Interface mutations in an antibody Fv modelled against a nucleotidyltransferase domain-containing protein

The target was a nucleotidyltransferase domain-containing protein from Gammaproteobacteria, or possibly one domain of it: MLRKVFQQYPEIERVKLYGSRAKGTYNERSDIDLVAYGEQINRDIIAAVLLDLDDSDIPYQIDLQNYHDLKNRNLVDHIDRVGIEIFHRSTD

The starting Fv, numbered sequentially along each chain, was: VH: EVQLQQSGPELVKPGASVKMSCKASGYSRKDRFSHWVKQKPGQGLEWIGYINLVVRLIKYNEKFKGKATLTSDKSSSTAYMELSSLASEDSAVYYCARQKGVEFLYYWGQGTLVTVSA VL: NIMMTQSPSSLAVSAGEKVTMSCKSSQSLLIIGDGDNSLAWYQQKPGQSPKLLIYWASTRASGVPDRFTGSGSGTDFTLTISSVQAEDLAVYYCHQRYSYWTFGGGTKLEIK

Structure prediction before any mutation:
């Protein structure tokens, strides 16, 4: 489901999971924390993806950040260290 | 069930523009992508682009940037495509198709024939 | 751009015969993690709009007879019609949505 949504938006090159689900500390109702990579990602792309996911049958709260918009160095370091790639657009 | 009704055939002169419509009924908010596809007489299918009818996000095949312009009405029940600076190579049937959820082009209009004649 | 190559470009068979046709993509259409291939097959009968036949490489669309079977994975895909009927006269197109939306050139099926 998630990956099929991401495919619809060519600007999205990669998506990583972070936060409690990436660290293995999650429960059944934990949020899904995602970060998207791509130079052409803007807020319209992020909003479109979140709308698609909200209209799906996914029972979790989903958060999606644009990696290039992140200002918090600790969060960036966390994502770079423990983030799990769940989507990679295989170019070429 | 989703049904798509396209506007009628167009006979136009080179250099003109044409705007065609695709009116949808029976769709849900999940069926938000309206696609356009070109087919020249006796030839294959060529994807032009889509419009996300809810957030009005548009993607084009690079070949059709500057040629095709995708829009929709405020209700999102009708999608439009305008073709500009028409030439003989633009003579084709143009289909609208609506994507089912996150899947493929499940719903198709009957096509709009555009004939560019001097 | 992902190129889609279909073969043969046309073929003619007698009713009741088995038909296979090929679709090859320039790169893998497999969604890693999901296990689904981002490929569909469409049927276009003379004078008609295209109709979705098979999606995710092997799933039949609603109302499509069991004689139509999609198979393959990665870059190589096959549409098979196990016992061709007269109404199967059409051009068959493969279509990818892995990155953008690209159609193959089509395979024209004629019934002798």

All structures were computed, and every effect was inferred by comparing predicted interfaces rather than by measurement.

The first candidate combined heavy-chain R29V, R32K and V102R. In the starting design, which served as the baseline, R29 formed a salt bridge with target D55, R32 did so with target D52 and D55, and V102 lay against target M1, K4 and Q8. Given these mutations, the Fv would likely bind much worse. It could not be placed reliably on the target, so the new contacts were unknown. Weaker pairing with the aspartates and a positive charge near target K4 were both plausible causes, but could not be separated.

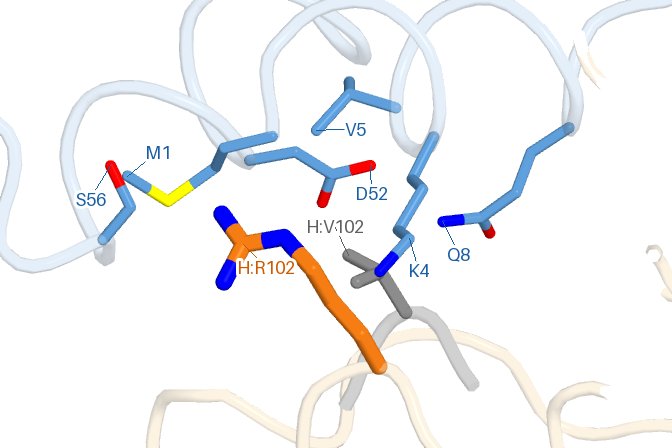
Heavy-chain V102R is shown with target M1, K4, V5, Q8, D52 and S56, with the old side chain in gray, the new one in orange and target residues in blue. Only one of the repeated predictions is pictured each time, with dashes for its possible hydrogen bonds; the discussion ignores those that don't recur across predictions.

Light-chain D36N removed the charge from an aspartate that rested against target K4 and formed a salt bridge with it. Applied to the baseline, it was predicted to be neutral for binding, and it was not retained. N36 still touched K4, without the salt bridge, while several contacts shifted elsewhere. The charge at this position therefore seemed dispensable, at least when a polar side chain of similar shape remained.

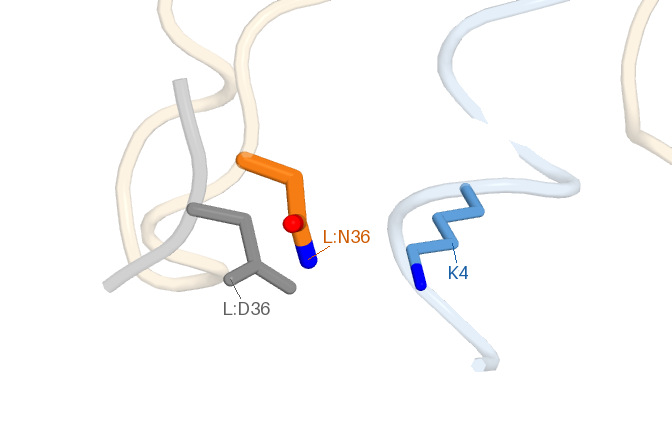
Light-chain D36N is shown with target K4.

Light-chain R97T shortened a CDR-L3 arginine that donated a hydrogen bond to the backbone of target K4. Adding it was expected to make binding far weaker, and no dependable complex emerged. Threonine can also donate a hydrogen bond, but it was probably too short to reach the same backbone. As the only mutation in this candidate, it marked R97 as an important residue.

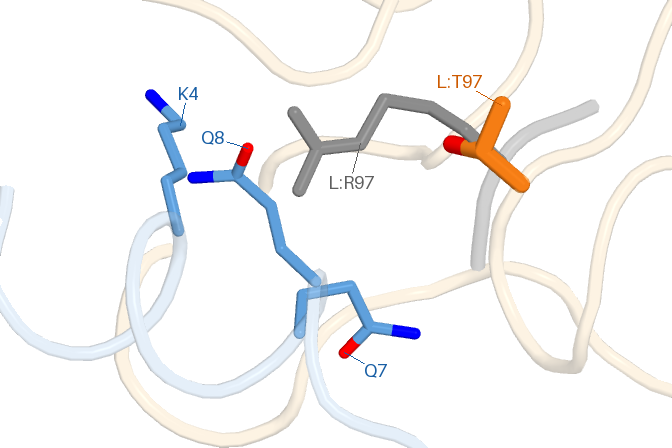
Light-chain R97T is shown with target K4, Q7 and Q8.

The next candidate carried heavy-chain R29F and Q99R with light-chain S38E. R29 had paired with target D55, while Q99 and S38 had hydrogen-bonded to target Q8 and Q7, respectively. Built from the baseline, this variant was predicted to be the weaker binder. F29 made no lasting contact, and E38 lay against Q7 and hydrogen-bonded to Q8. R99 formed a salt bridge with target D52, but heavy-chain R32 lost its own. The new arginine may thus have displaced an existing partner rather than added to the interface, although no single mutation could be blamed.

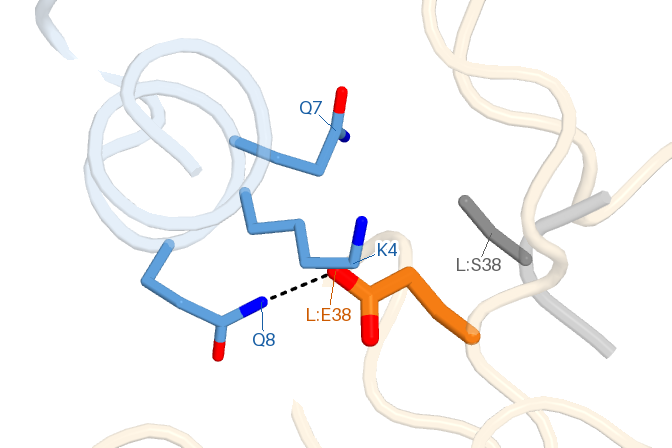
Light-chain S38E is shown with target K4, Q7 and Q8.

Light-chain D34W replaced a CDR-L1 aspartate that touched target R3 and formed a salt bridge with it. With this mutation, the Fv would likely bind much worse. The modelling did not settle on a bound arrangement. Tryptophan can stack against arginine, but here the loss of negative charge, the added bulk or both apparently outweighed any such benefit.

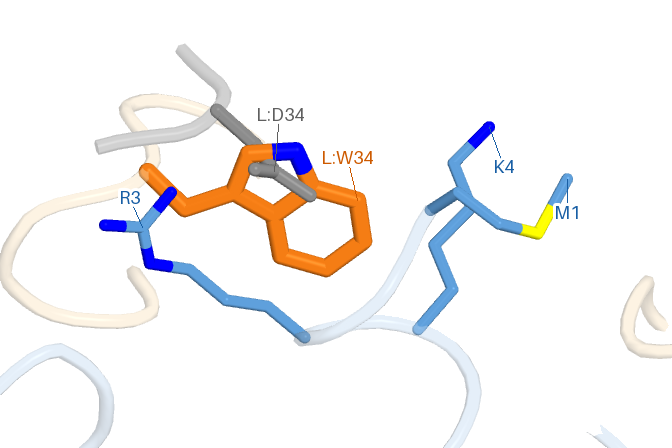
Light-chain D34W is shown with target M1, R3 and K4.

In the same loop, light-chain I32P altered a residue whose backbone hydrogen-bonded to target R3. It was predicted to be beneficial for binding, and it became part of the baseline. P32 gave up that bond and settled against target H88. In the heavy chain, R32 gained contact with target L51, V55 with target A47 and V102 with target D52, while F33 parted from target Y9 and Y50 lost its bond to the backbone of target Q8. Proline restricts backbone motion, so it may have held CDR-L1 in a shape that seated the whole Fv better.

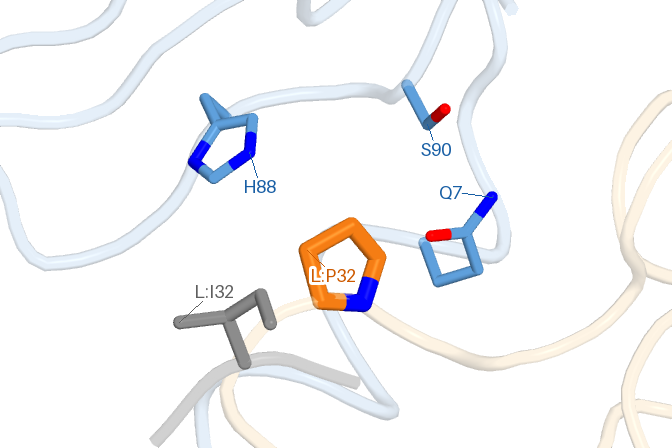
Light-chain I32P is shown with target Q7, H88 and S90.

Heavy-chain Y106P introduced a proline into CDR-H3, at a position with no persistent target contact. Adding it was expected to leave binding about the same, and the baseline was kept. P106 likewise stayed clear of the target, which probably accounted for the tolerance. Light-chain Y98 lost its hydrogen bonds to target R89 and S90 without evident cost, suggesting that these contributed little.

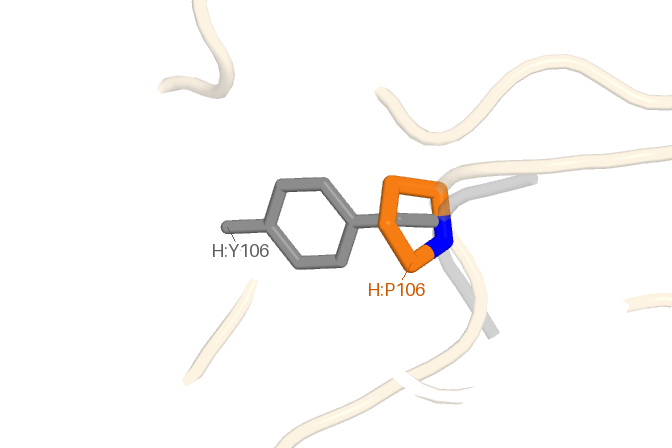
Heavy-chain Y106P is shown, with no target residue close enough to be drawn.

Light-chain Y100W enlarged an aromatic residue that lay against target P10. The resulting variant was predicted to bind neither more strongly nor more weakly than the baseline, and it was set aside. W100 made the same contact. Aromatic faces associate well with proline rings, and either side chain seemed to supply enough surface.

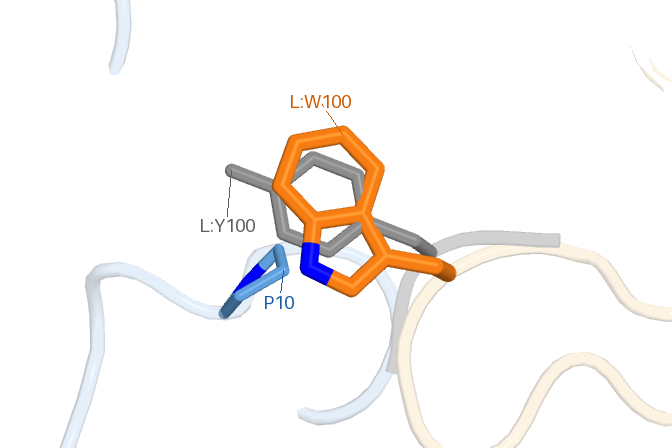
Light-chain Y100W is shown with target P10.

Heavy-chain R32G removed a side chain that touched target L51 and formed salt bridges with target D52 and D55. Given this mutation, the Fv would likely bind far worse. G32 had no sustained contact with the target, and heavy-chain V102 also parted from D52, although heavy-chain F33 regained target Y9. Arginine appeared well suited to this helix because its aliphatic stem could cover the leucine while its charged tip met the aspartates. Glycine offered neither feature and may also have loosened the loop.

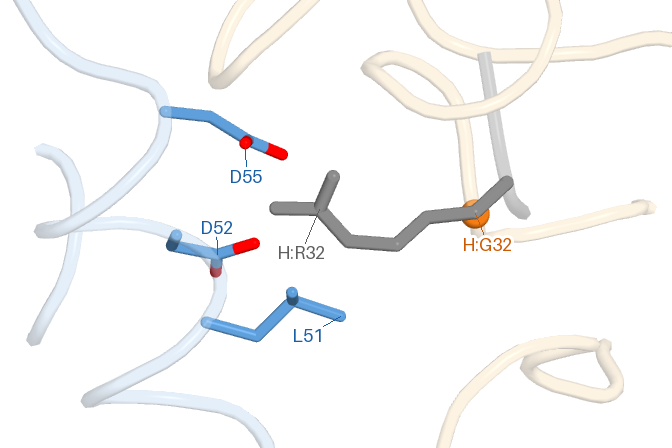
Heavy-chain R32G is shown with target L51, D52 and D55.

Light-chain W101Y changed a residue that had touched target Q8 in the starting design but no longer did so consistently. Applied to the baseline, it was predicted to be neutral and was not adopted. Y101 also stayed off the target, and heavy-chain F33 lost contact with Q8. A smaller aromatic ring was apparently adequate at this position.

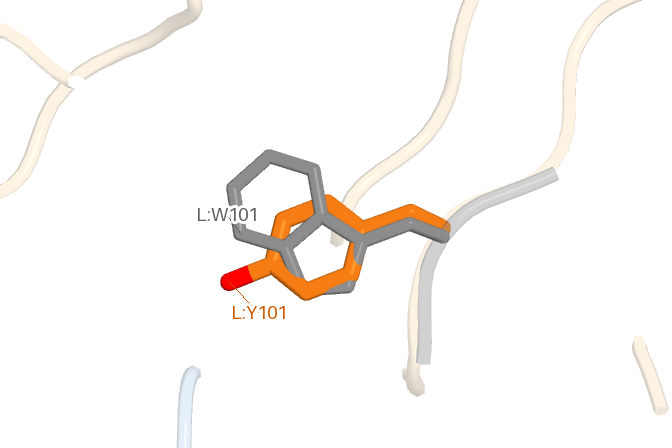
Light-chain W101Y is shown, with no target residue close enough to be drawn.

Heavy-chain V54E was then combined with light-chain Y98H and Y100W. V54 had touched target L51, and Y100 target P10. Y98 had lain against target Q7, hydrogen-bonding through its own backbone to Q7 and target R89, and also bonding to the backbone of target S90. Adding these mutations was expected to make binding tighter, and all three entered the baseline. E54 and W100 preserved the earlier contacts, H98 preserved all but the bond to S90, and heavy-chain R29 gained contact with L51. Since Y100W alone had been neutral, the gain probably involved V54E, Y98H or an interplay among the mutations, but the contacts did not clearly explain it.

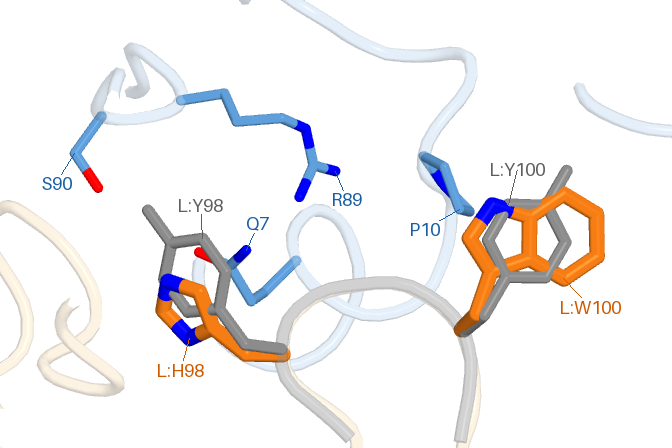
Light-chain Y98H and Y100W are shown with target Q7, P10, R89 and S90.

Another candidate carried heavy-chain R29Q and V102N with light-chain R97Y. By this stage, R29 touched target L51 and paired with target D54 and D55, V102 lay against target V5 and D52, and R97 touched target Q8 while bonding to the backbone of target K4. Relative to the baseline, the variant was predicted to be a much weaker binder. Its position on the target remained uncertain. Losing R97 might have sufficed, as R97T had suggested, but the candidate also removed a charge beside the acidic helix and made a hydrophobic contact polar.

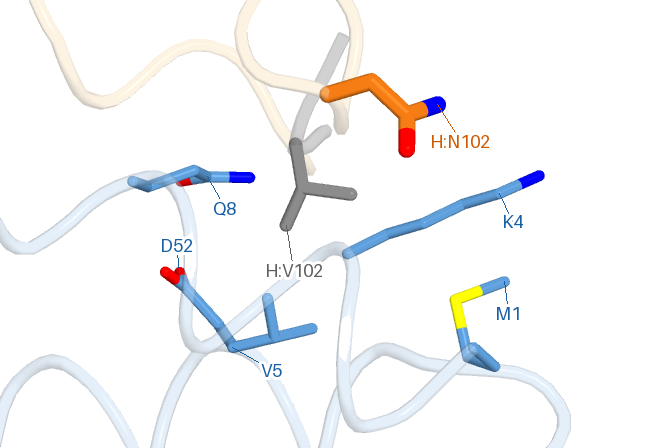
Heavy-chain V102N is shown with target M1, K4, V5, Q8 and D52.

Heavy-chain N52F was tested with light-chain G33D and D34S. N52 only grazed target A48, the backbone of G33 hydrogen-bonded to target R3, and D34 touched R3 and now formed its salt bridge with target K4. With these mutations, the Fv would likely bind far worse. F52 lay against A48 and target L51, but D33 only brushed R3 and target H88, and S34 scarcely reached R3. Heavy-chain R32 also lost target D52. Moving the negative charge one position along CDR-L1 thus failed to reproduce the salt bridge, and the added hydrophobic contact apparently did not offset the losses.

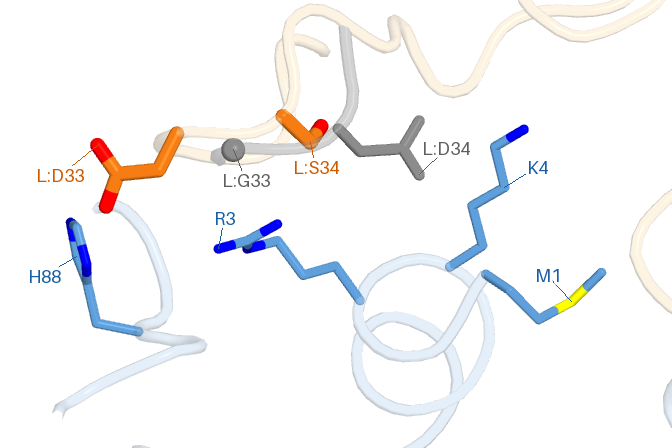
Light-chain D34S and G33D are shown with target M1, R3, K4 and H88.

Heavy-chain G101A added a methyl group at a CDR-H3 position that did not regularly touch the target. It was predicted to be neutral for binding, and the baseline stood. A101 gained no contact, and the loop presumably had room for so small an addition.

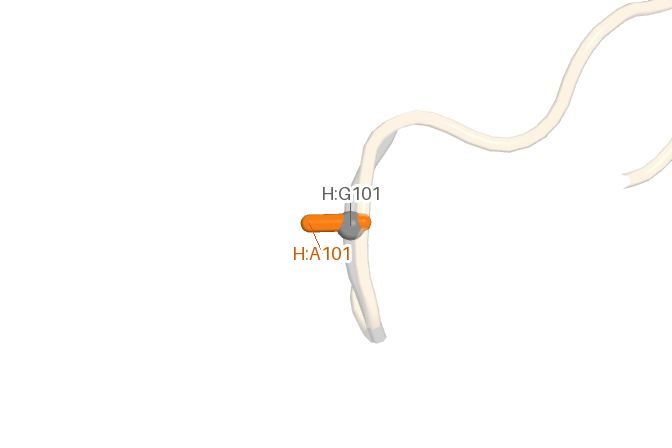
Heavy-chain G101A is shown, with no target residue close enough to be drawn.

Heavy-chain R29I and R56G were combined with light-chain R97H. R29 had engaged target L51, D54 and D55, R56 had only skimmed target D44, and R97 had met target Q8 and the backbone of target K4. Adding these mutations was expected to make binding weaker. I29 retained L51 but could form no salt bridge, G56 was out of contact, and H97 lost the K4 bond and made only marginal contact with Q8. Heavy-chain K30 formed a salt bridge with D55, which may have compensated in part. The losses at positions 29 and 97 seemed the likeliest causes, although neither was isolated here.

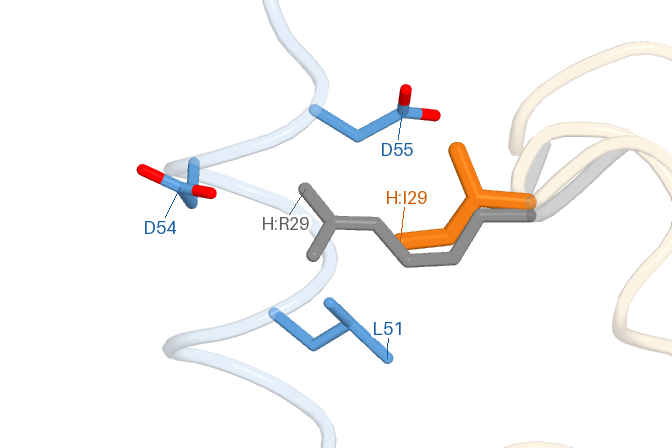
Heavy-chain R29I is shown with target L51, D54 and D55.

Heavy-chain F33Y and Y50W were introduced with light-chain D34F. F33 lay against target D52, Y50 lightly touched target Y9, and D34 contacted target R3 and paired with target K4. Built from the baseline, this variant was predicted to be by far the weaker binder, and it yielded no trustworthy complex. The result echoed D34W, which had also put an aromatic ring in place of the aspartate, but the larger heavy-chain residues could have contributed.

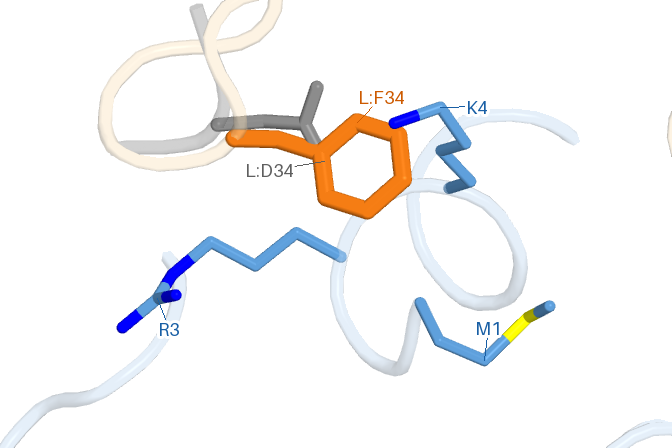
Light-chain D34F is shown with target M1, R3 and K4, with the variant laid onto the earlier design's pose.

The best design overall carried heavy-chain V54E and light-chain I32P, Y98H and Y100W. It was predicted to bind far better than the starting Fv, although its interface was modelled with only moderate confidence. In this model, light-chain P32 rested against target S90. Its sequence was: VH: EVQLQQSGPELVKPGASVKMSCKASGYSRKDRFSHWVKQKPGQGLEWIGYINLEVRLIKYNEKFKGKATLTSDKSSSTAYMELSSLASEDSAVYYCARQKGVEFLYYWGQGTLVTVSA VL: NIMMTQSPSSLAVSAGEKVTMSCKSSQSLLIPGDGDNSLAWYQQKPGQSPKLLIYWASTRASGVPDRFTGSGSGTDFTLTISSVQAEDLAVYYCHQRHSWWTFGGGTKLEIK

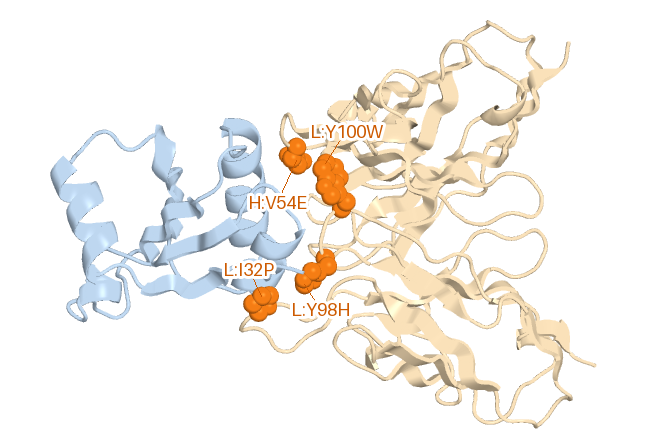
The whole final complex is shown with the target in pale blue, the binder in pale orange and the side chains that differ from the start as orange spheres.

Taken together, the predictions favored a binder that complemented two oppositely charged regions of the target. The acidic helix bearing D52, D54 and D55 called for arginine at heavy-chain position 32, and probably at position 29, although the latter was only changed alongside other residues. The basic region at target R3 and K4 favored aspartate at light-chain position 34, whereas light-chain position 36 accepted asparagine. Light-chain R97 supplied the long donor needed to reach the backbone of target K4, and proline was preferred to isoleucine at light-chain position 32.

Around these anchors, the best model placed hydrophobic heavy-chain V55, L57 and V102 against the target helices, and either tyrosine or tryptophan at light-chain position 100 suited target P10. Heavy-chain E54 and light-chain H98 were favored only as part of a combination, and mutations at positions out of contact made little difference. The predictions argued against removing the anchoring arginines, against bulky aromatics at light-chain position 34, and against gaining new contacts at the expense of established salt bridges.